User: The target is a Pyrobaculum protein known as "Conserved within P. aerophilum", or possibly one domain of it: MELYFAFKKDPPKEWEGITGVKAVRADQLSSIEGKFVVVVGDRELAERLRVGYLSEEEAQEFLEFLKRKLAGQAQ

The starting binder is this antibody Fv: VH: QITLKESGPTLVKPTQTLTLTCTFSGFSLEADMDGISWIRQPPGKALEWLASIMWWGAKRNNPSLKSRLTVTKDTSKNQVVLTMTNMDPVDTATYYCARSPVFTRLPNSFDVWGQGTLVTVSS VL: DIQMTQSPSSLSTSVGDRVTITCRASQGISSSLAWYQQKPGKAPKLLIYAADDLQSGVASRFSGSGSGTDFTFTISSLQPEDVATYFCQQTYSSTYTFGQGTKLEIK

Computed backbone of the complex, before any changes:
Amino acid sequence: MELYFAFKKDPPKEWEGITGVKAVRADQLSSIEGKFVVVVGDRELAERLRVGYLSEEEAQEFLEFLKRKLAGQAQ
Amino acid sequence: QITLKESGPTLVKPTQTLTLTCTFSGFSLEADMDGISWIRQPPGKALEWLASIMWWGAKRNNPSLKSRLTVTKDTSKNQVVLTMTNMDPVDTATYYCARSPVFTRLPNSFDVWGQGTLVTVSS
Amino acid sequence: DIQMTQSPSSLSTSVGDRVTITCRASQGISSSLAWYQQKPGKAPKLLIYAADDLQSGVASRFSGSGSGTDFTFTISSLQPEDVATYFCQQTYSSTYTFGQGTKLEIK
Repeated sequence: MELYFAFKKDPPKEWEGITGVKAVRADQLSSIEGKFVVVVGDRELAERLRVGYLSEEEAQEFLEFLKRKLAGQAQ
Repeated sequence: QITLKESGPTLVKPTQTLTLTCTFSGFSLEADMDGISWIRQPPGKALEWLASIMWWGAKRNNPSLKSRLTVTKDTSKNQVVLTMTNMDPVDTATYYCARSPVFTRLPNSFDVWGQGTLVTVSS
Repeated sequence: DIQMTQSPSSLSTSVGDRVTITCRASQGISSSLAWYQQKPGKAPKLLIYAADDLQSGVASRFSGSGSGTDFTFTISSLQPEDVATYFCQQTYSSTYTFGQGTKLEIK
């Protein structure tokens, strides 16, 4: 089961190539079945899709955590 | 079976710092991608959210109390610790910790609660 | 902060009756609302999330509805074990707030 971060517009480029997550446009998801999906920055969209929500600030904090975790694993 | 349990002093003097520990079992913050929140309830009154910590370490504090609150986690011990400075008799309440699922429809709802611990602040 | 106002503050009714409790938000919160049951001396229990979704393991006589600012919690047929205080919570803002509670008693 994969973790998806869904954005209303194109995902910020800094999300590209991050192991463990997929950043996509929400309109590019054909189905949420069998996925962990979190909508970033658009609570109404998250509620309409019946999925999780993170603010842009929370998503940024999570991205920084992933970057540190991956850097720590390389050490 | 998911459980959470609050521990710490039940009596604190005014101006002292309160430290409460939430010890949980039956889930992993990181593996289950959850958060832990602290909520209090003065006797006979409404619930008040205090602070949250997410499995990746992000923290949120109630703005009305944020200078007084520190929340930390120790994933090796399955513990989350709340520290609240400058306690006052108005802070007398039952203090709960609760699980906040993050990557589900319930990121801000509290689906499993500890039994709570009454903390009395008096001379 | 988003203020949550519950009505009524207390309610006394009979086993088998339909119970309705309302919750009003001081601003629009879409469907970002939860309902909790709290029995005396116990921690709250989550019953309803996202305004109308029933938490796993919760009896089907409990339901919720509403969107925007006005929300309703319903017990379709009151049972003796439903004696409790019920709270709503907005899940919309990062500063979570609760209603003041509705104490439900049986006549």

Where do they meet?

Model: The target's site has a hydrophobic patch that includes strand residues L3, F36 and V38, loop residue L54, and helix residues F62 and F65. Its charged residues include R43, E47, R50, E58, E61 and K69. Every structure and binding effect described here is computed, not measured.

Binder residues are marked VH or VL, and unmarked residues belong to the target. Numbering is sequential along each chain.

User: The first step is VL S31Y. The serine's backbone hydrogen-bonds to E47. What does the swap do?

Model: The predicted effect is negative, so the starting design remains the current lead. The variant has no reliable modelled position on the target. Tyrosine may be too large for this spot.

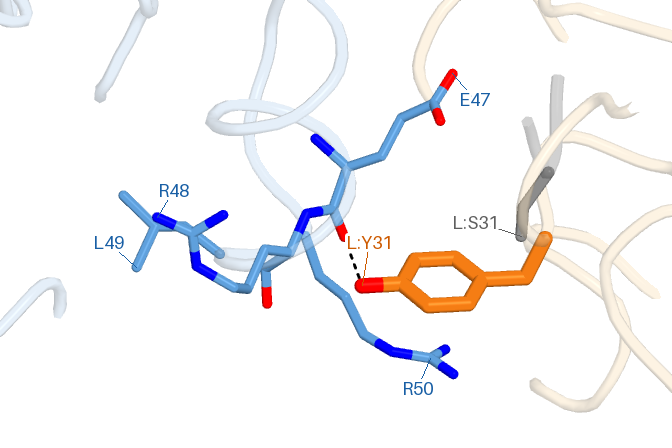
VL S31Y beside E47, R48, L49 and R50, with the old side chain in gray, the new in orange and target residues in blue. The close-ups each come from a single predicted structure, whose polar contacts are dashed; only those that persist from model to model count as bonds in the text.

User: What about VL S31H, at that same contact with E47?

Model: It is predicted to be harmless, and the current lead stays. Histidine only grazes E47, which suggests that the original hydrogen bond is dispensable and that a smaller ring can fit.

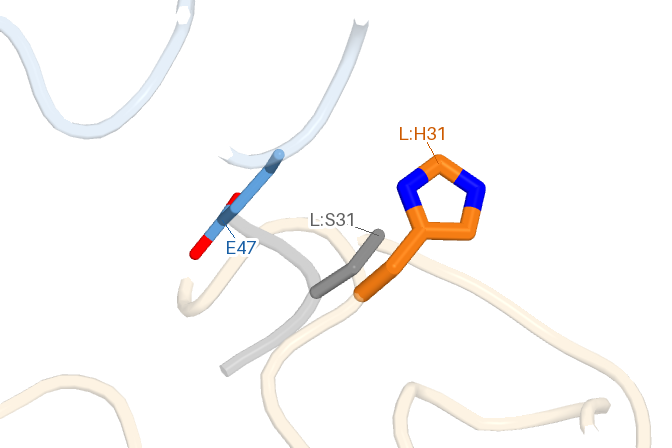
VL S31H beside E47.

User: Next is VH F103G/VL S32D. The phenylalanine rests against L3, V38 and L54, and the serine hydrogen-bonds to E47.

Model: The pair is inferior by the score and is dropped. No dependable complex emerges. Glycine probably leaves the hydrophobic patch uncovered, and aspartate may repel E47, but their effects cannot be separated.

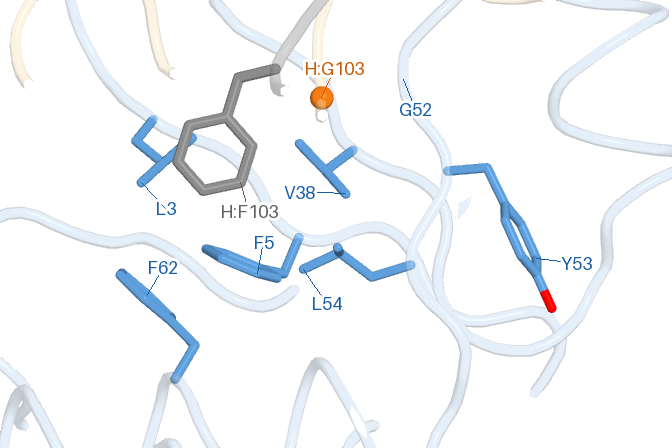
VH F103G with L3, F5, V38, L54 and F62 nearby.

User: VH W56 lies against L54, F62 and F65. How does VH W56L fare?

Model: It is predicted to weaken binding, so tryptophan stays. The binder's placement becomes uncertain. Leucine is also hydrophobic, but it may lack the broad, flat face needed against the target's phenylalanines.

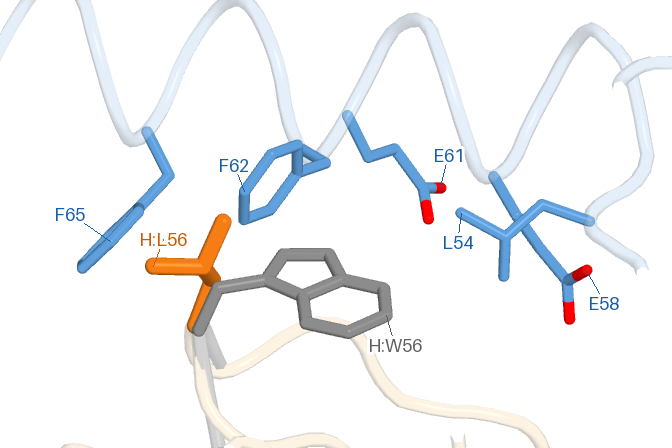
VH W56L laid onto the earlier design's pose, with L54, E58, E61, F62 and F65.

User: VL D53 forms a salt bridge with R50. What happens with VL D53K?

Model: The swap is predicted to be harmful and is not kept. There is no trustworthy pose to inspect, but a positive charge facing R50 would plausibly turn attraction into repulsion.

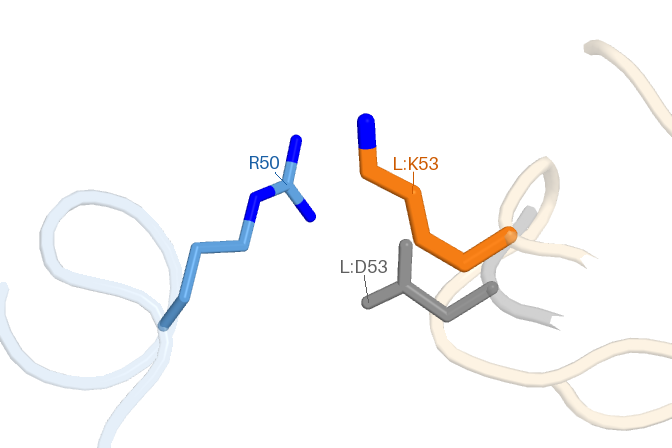
VL D53K beside R50.

User: And VH R60S/VL D52Y? The arginine lies against E58 and forms salt bridges with E58 and E61, while the aspartate pairs with R50.

Model: The predicted effect is negative, leaving the starting design as the current lead. The docking is unclear. Losing complementary charges on both chains is a likely cause, though neither swap can be blamed individually.

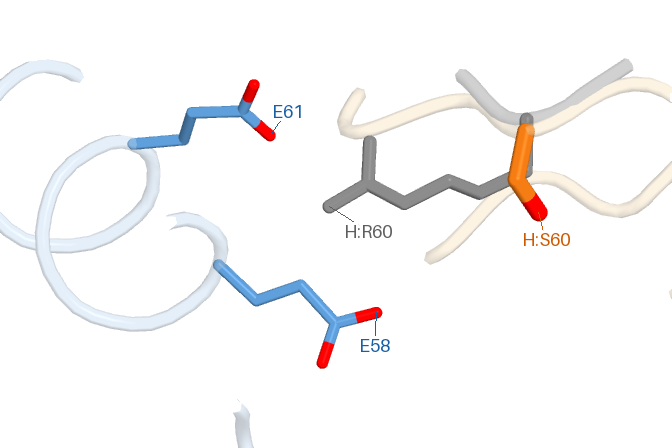
VH R60S beside E58 and E61.

User: VH W55 touches F62 and F65. What does VH W55F do?

Model: It is predicted to strengthen binding and enters the current lead. Phenylalanine touches just F62 in this model, while its neighbours gain contacts. VH M54 meets L54, VH W56 hydrogen-bonds to the backbone of E58, and VH R60 to the backbone of Y53. The smaller ring may let this loop, CDR-H2, settle more snugly.

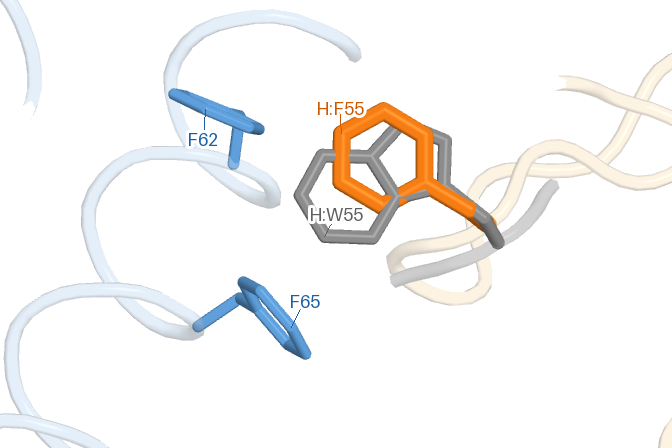
VH W55F beside F62 and F65.

User: VH W56 now contacts L54, E61, F62 and F65, besides that hydrogen bond to E58. What about VH W56Y?

Model: It is level by the score, so the current lead is unchanged. Tyrosine keeps E61, F62 and F65, and the pose shifts. VH R60 gains a salt bridge with E61, VH F103 reaches L54, and VH T104 reaches F36. In exchange, VH M54 leaves L54, VH R60 leaves the Y53 backbone, and VL S30 leaves E47. The gains and losses seem to cancel.

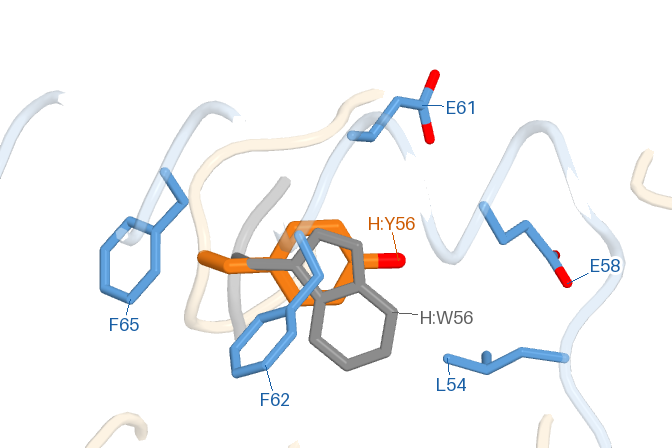
VH W56Y with L54, E58, E61, F62 and F65.

User: VH D34 has no lasting contact with the target. Does VH D34A change anything?

Model: The predicted effect is neutral, and the swap is not carried forward. Alanine makes no lasting contact either, yet the binder moves. VH R60 pairs with E61 and VH F103 meets L54, while VH M54 and VH W56 lose L54 and the latter also loses its bond to E58. This looks like another even trade.

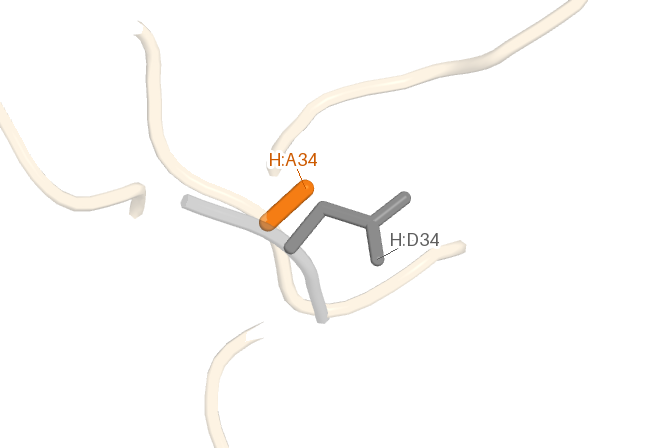
VH D34A, with no target residue close enough to draw.

User: The next step is VH W56Y/VL T95P. The tryptophan touches L54, E58, E61, F62 and F65, and the threonine has no consistent target contact.

Model: The pair is superior by the score, and both swaps join VH W55F in the current lead. Tyrosine lies against E61, F62 and F65, while proline stays off the target. In the shifted pose, VH F103 gains L54, VH T104 gains F36 and VH R105 gains V51. The contacts of VH M54 with L54, VH R60 with Y53 and VL S30 with E47 disappear.

Since VH W56Y alone is neutral, the difference points to VL T95P, at least alongside tyrosine. Proline restricts the backbone and may steady CDR-L3, though the contacts do not establish that.

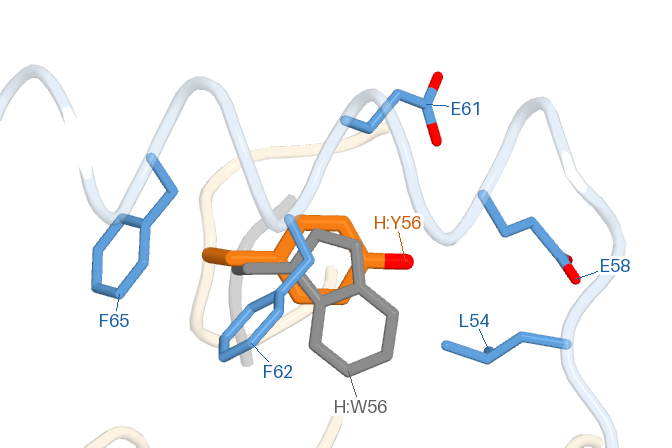
The VH W56Y swap of this pair, with L54, E58, E61, F62 and F65.

User: VH R105 sits against R50 and V51, with its positive charge close to that of R50. How does VH R105K compare?

Model: Binding is predicted to weaken, so arginine stays. Lysine still touches R50 and V51, but VL D53 loses its salt bridge with R50 and VH E30 comes away from F65. Arginine's flat guanidinium group may support the local arrangement despite the like charges.

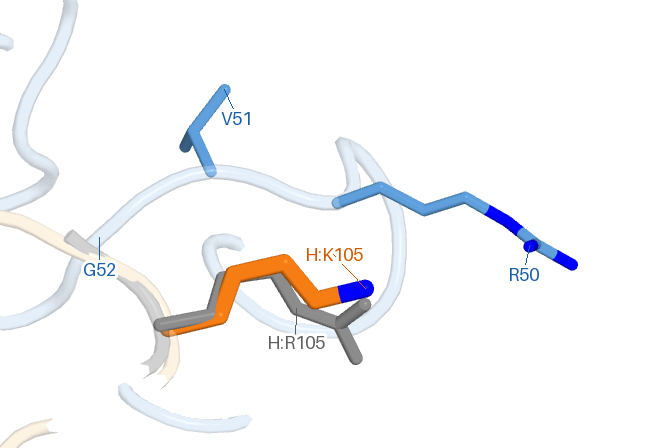
VH R105K beside R50, V51 and G52.

User: What about VH Y56R, where the tyrosine contacts E61, F62 and F65?

Model: The predicted effect is strongly negative, and the current lead stands. No convincing bound arrangement is found. Although E61 is nearby, this position probably needs an aromatic ring against F62 and F65, where burying a charge would be costly.

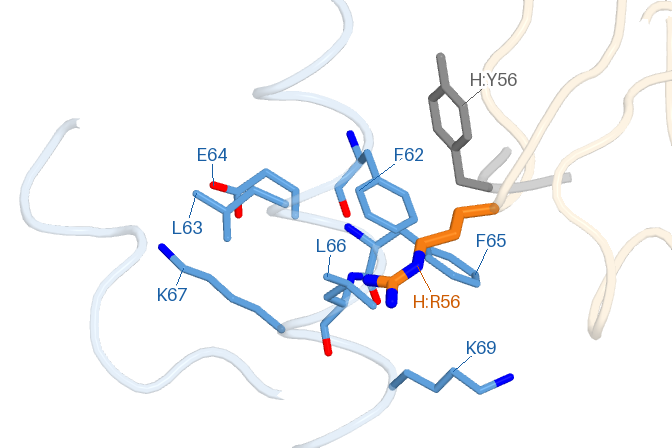
VH Y56R laid onto the earlier design's pose, with target residues including F62, F65 and K69.

User: VH Y56D/VL D52Q changes that same tyrosine, along with an aspartate that pairs with R50. What is the result?

Model: It is far inferior by the score and is set aside. The complex cannot be placed with confidence. Exchanging the ring for a negative charge near E58 and E61 is plausibly damaging, as is losing a salt bridge to R50. This step does not show how much each contributes.

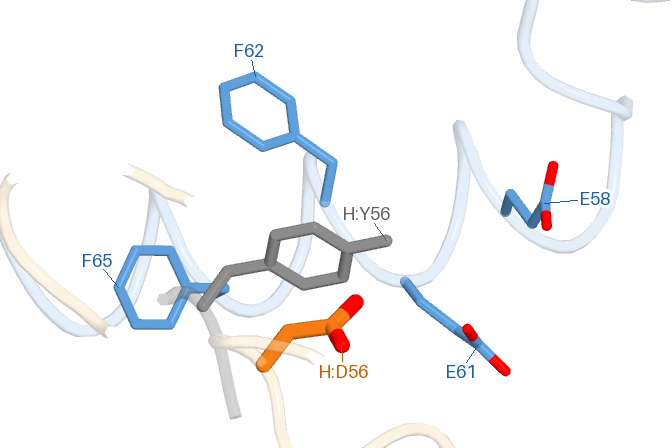
VH Y56D with E58, E61, F62 and F65.

User: Back at VL D53 and its salt bridge with R50, what does VL D53F do?

Model: It is predicted to be harmful, so aspartate remains. Phenylalanine leans against R50, and VL S32 gains a hydrogen bond to R43. Across the interface, VH E30 loses F65 and K69, and VH F55 loses the contact with F65 that it has in the current lead. The cost may come from accommodating a bulky ring as well as from the missing charge.

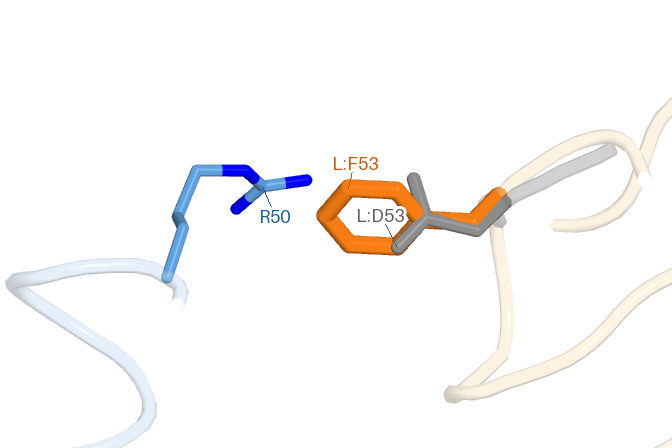
VL D53F beside R50.

User: VH E30 touches F65 and forms a salt bridge with K69. And VH E30D?

Model: The swap is predicted to be harmless, but it does not displace the current lead. The shorter side chain has no stable target contact. VH R60 also loses its bridge to E58, while VL S32 gains a hydrogen bond to R43. The K69 bridge therefore seems to contribute little, as is common for salt bridges exposed to water.

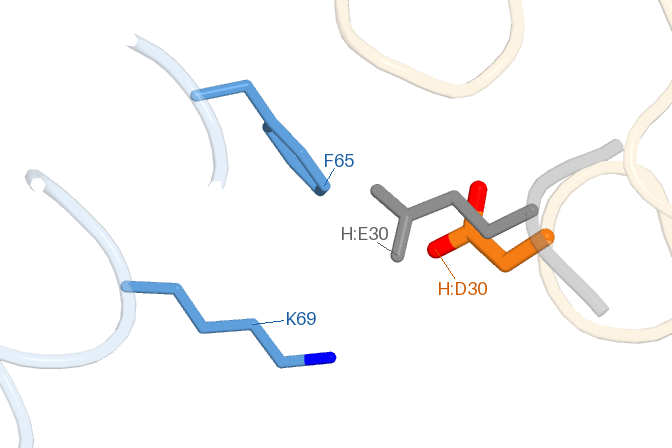
VH E30D with F65 and K69.

User: VH P107 makes no persistent contact with the target. How does VH P107K fare?

Model: It is predicted to strengthen binding greatly, and the variant becomes the current lead. Lysine hydrogen-bonds to the backbone of Y53 and forms a salt bridge with E58. VH R105 gains a bridge to E47, while VH R60 gives up its bridge to E58 and VL S31 its backbone bond to E47.

Lysine's length and charge probably let it reach polar partners that proline cannot. Removing proline may also free CDR-H3 to adjust.

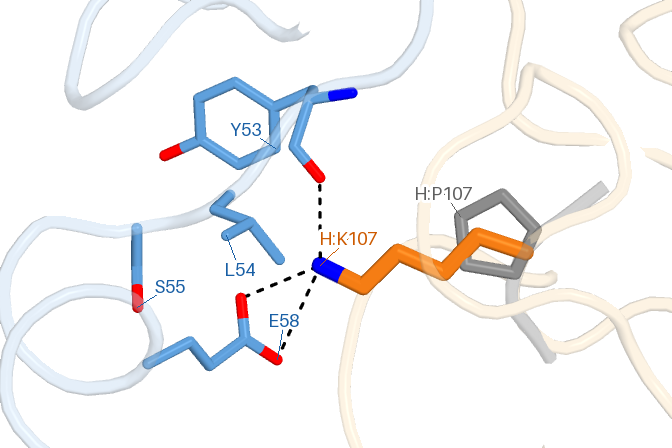
VH P107K with Y53, L54, S55 and E58.

User: What about VL D53G/VL Y92K? The aspartate pairs with R50, and the tyrosine lies against R43 and makes a backbone hydrogen bond to it.

Model: The predicted effect is neutral, and neither swap is kept. Glycine has no regular contact, and lysine touches R43 without the hydrogen bond. VL S31 regains its backbone bond to E47 and VL S32 bonds to R43, while VH R105 loses its bridge to E47. The new bonds may offset the losses, so the VL D53 salt bridge appears dispensable in this setting.

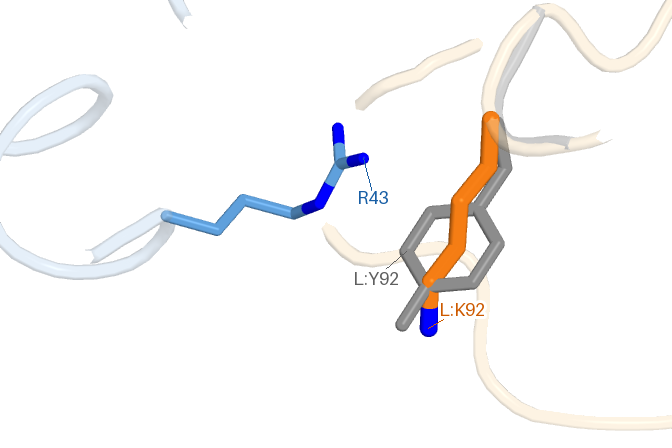
VL Y92K beside R43.

User: Which design is best overall?

Model: It carries VH W55F/W56Y/P107K and VL T95P. It is far superior to the start by the score, and its interface is predicted with confidence. Its sequence is: VH: QITLKESGPTLVKPTQTLTLTCTFSGFSLEADMDGISWIRQPPGKALEWLASIMFYGAKRNNPSLKSRLTVTKDTSKNQVVLTMTNMDPVDTATYYCARSPVFTRLKNSFDVWGQGTLVTVSS VL: DIQMTQSPSSLSTSVGDRVTITCRASQGISSSLAWYQQKPGKAPKLLIYAADDLQSGVASRFSGSGSGTDFTFTISSLQPEDVATYFCQQTYSSPYTFGQGTKLEIK

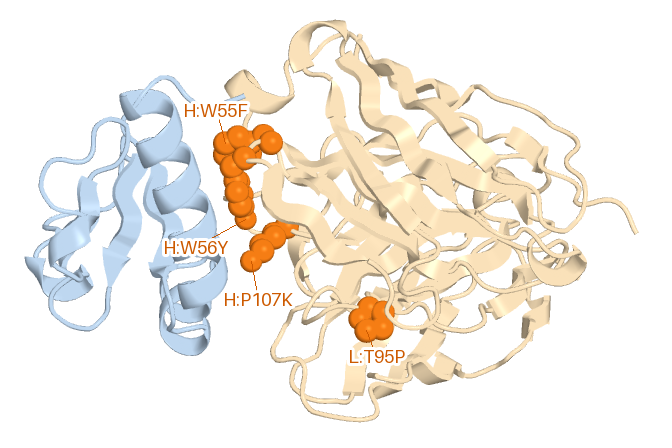
The whole final complex, with the target in pale blue, the binder in pale orange and side chains that differ from the start as orange spheres.

User: What does this target want from a binder?

Model: The predictions favor an aromatic core. VH F103 covers L3, F5, F36, V38, L54 and F62, with VH M33 and VH T104 also against F36. Facing F62 and F65, phenylalanine is preferred to tryptophan at VH 55, and either tyrosine or tryptophan suits VH 56.

Around that core, they favor complementary charges. The clearest case is lysine at VH 107, reaching E58 and the Y53 backbone. The best model also pairs VH R60 with E61, VH R105 with E47, and VL D52 and VL D53 with R50, although VH 60 and VL 52 are only changed in combined swaps. Away from the contact surface, proline at VL 95 is favored alongside VH Y56.

The predictions argue against leucine or a charged residue at VH 56, lysine at VH 105, tyrosine at VL 31, and lysine or phenylalanine at VL 53.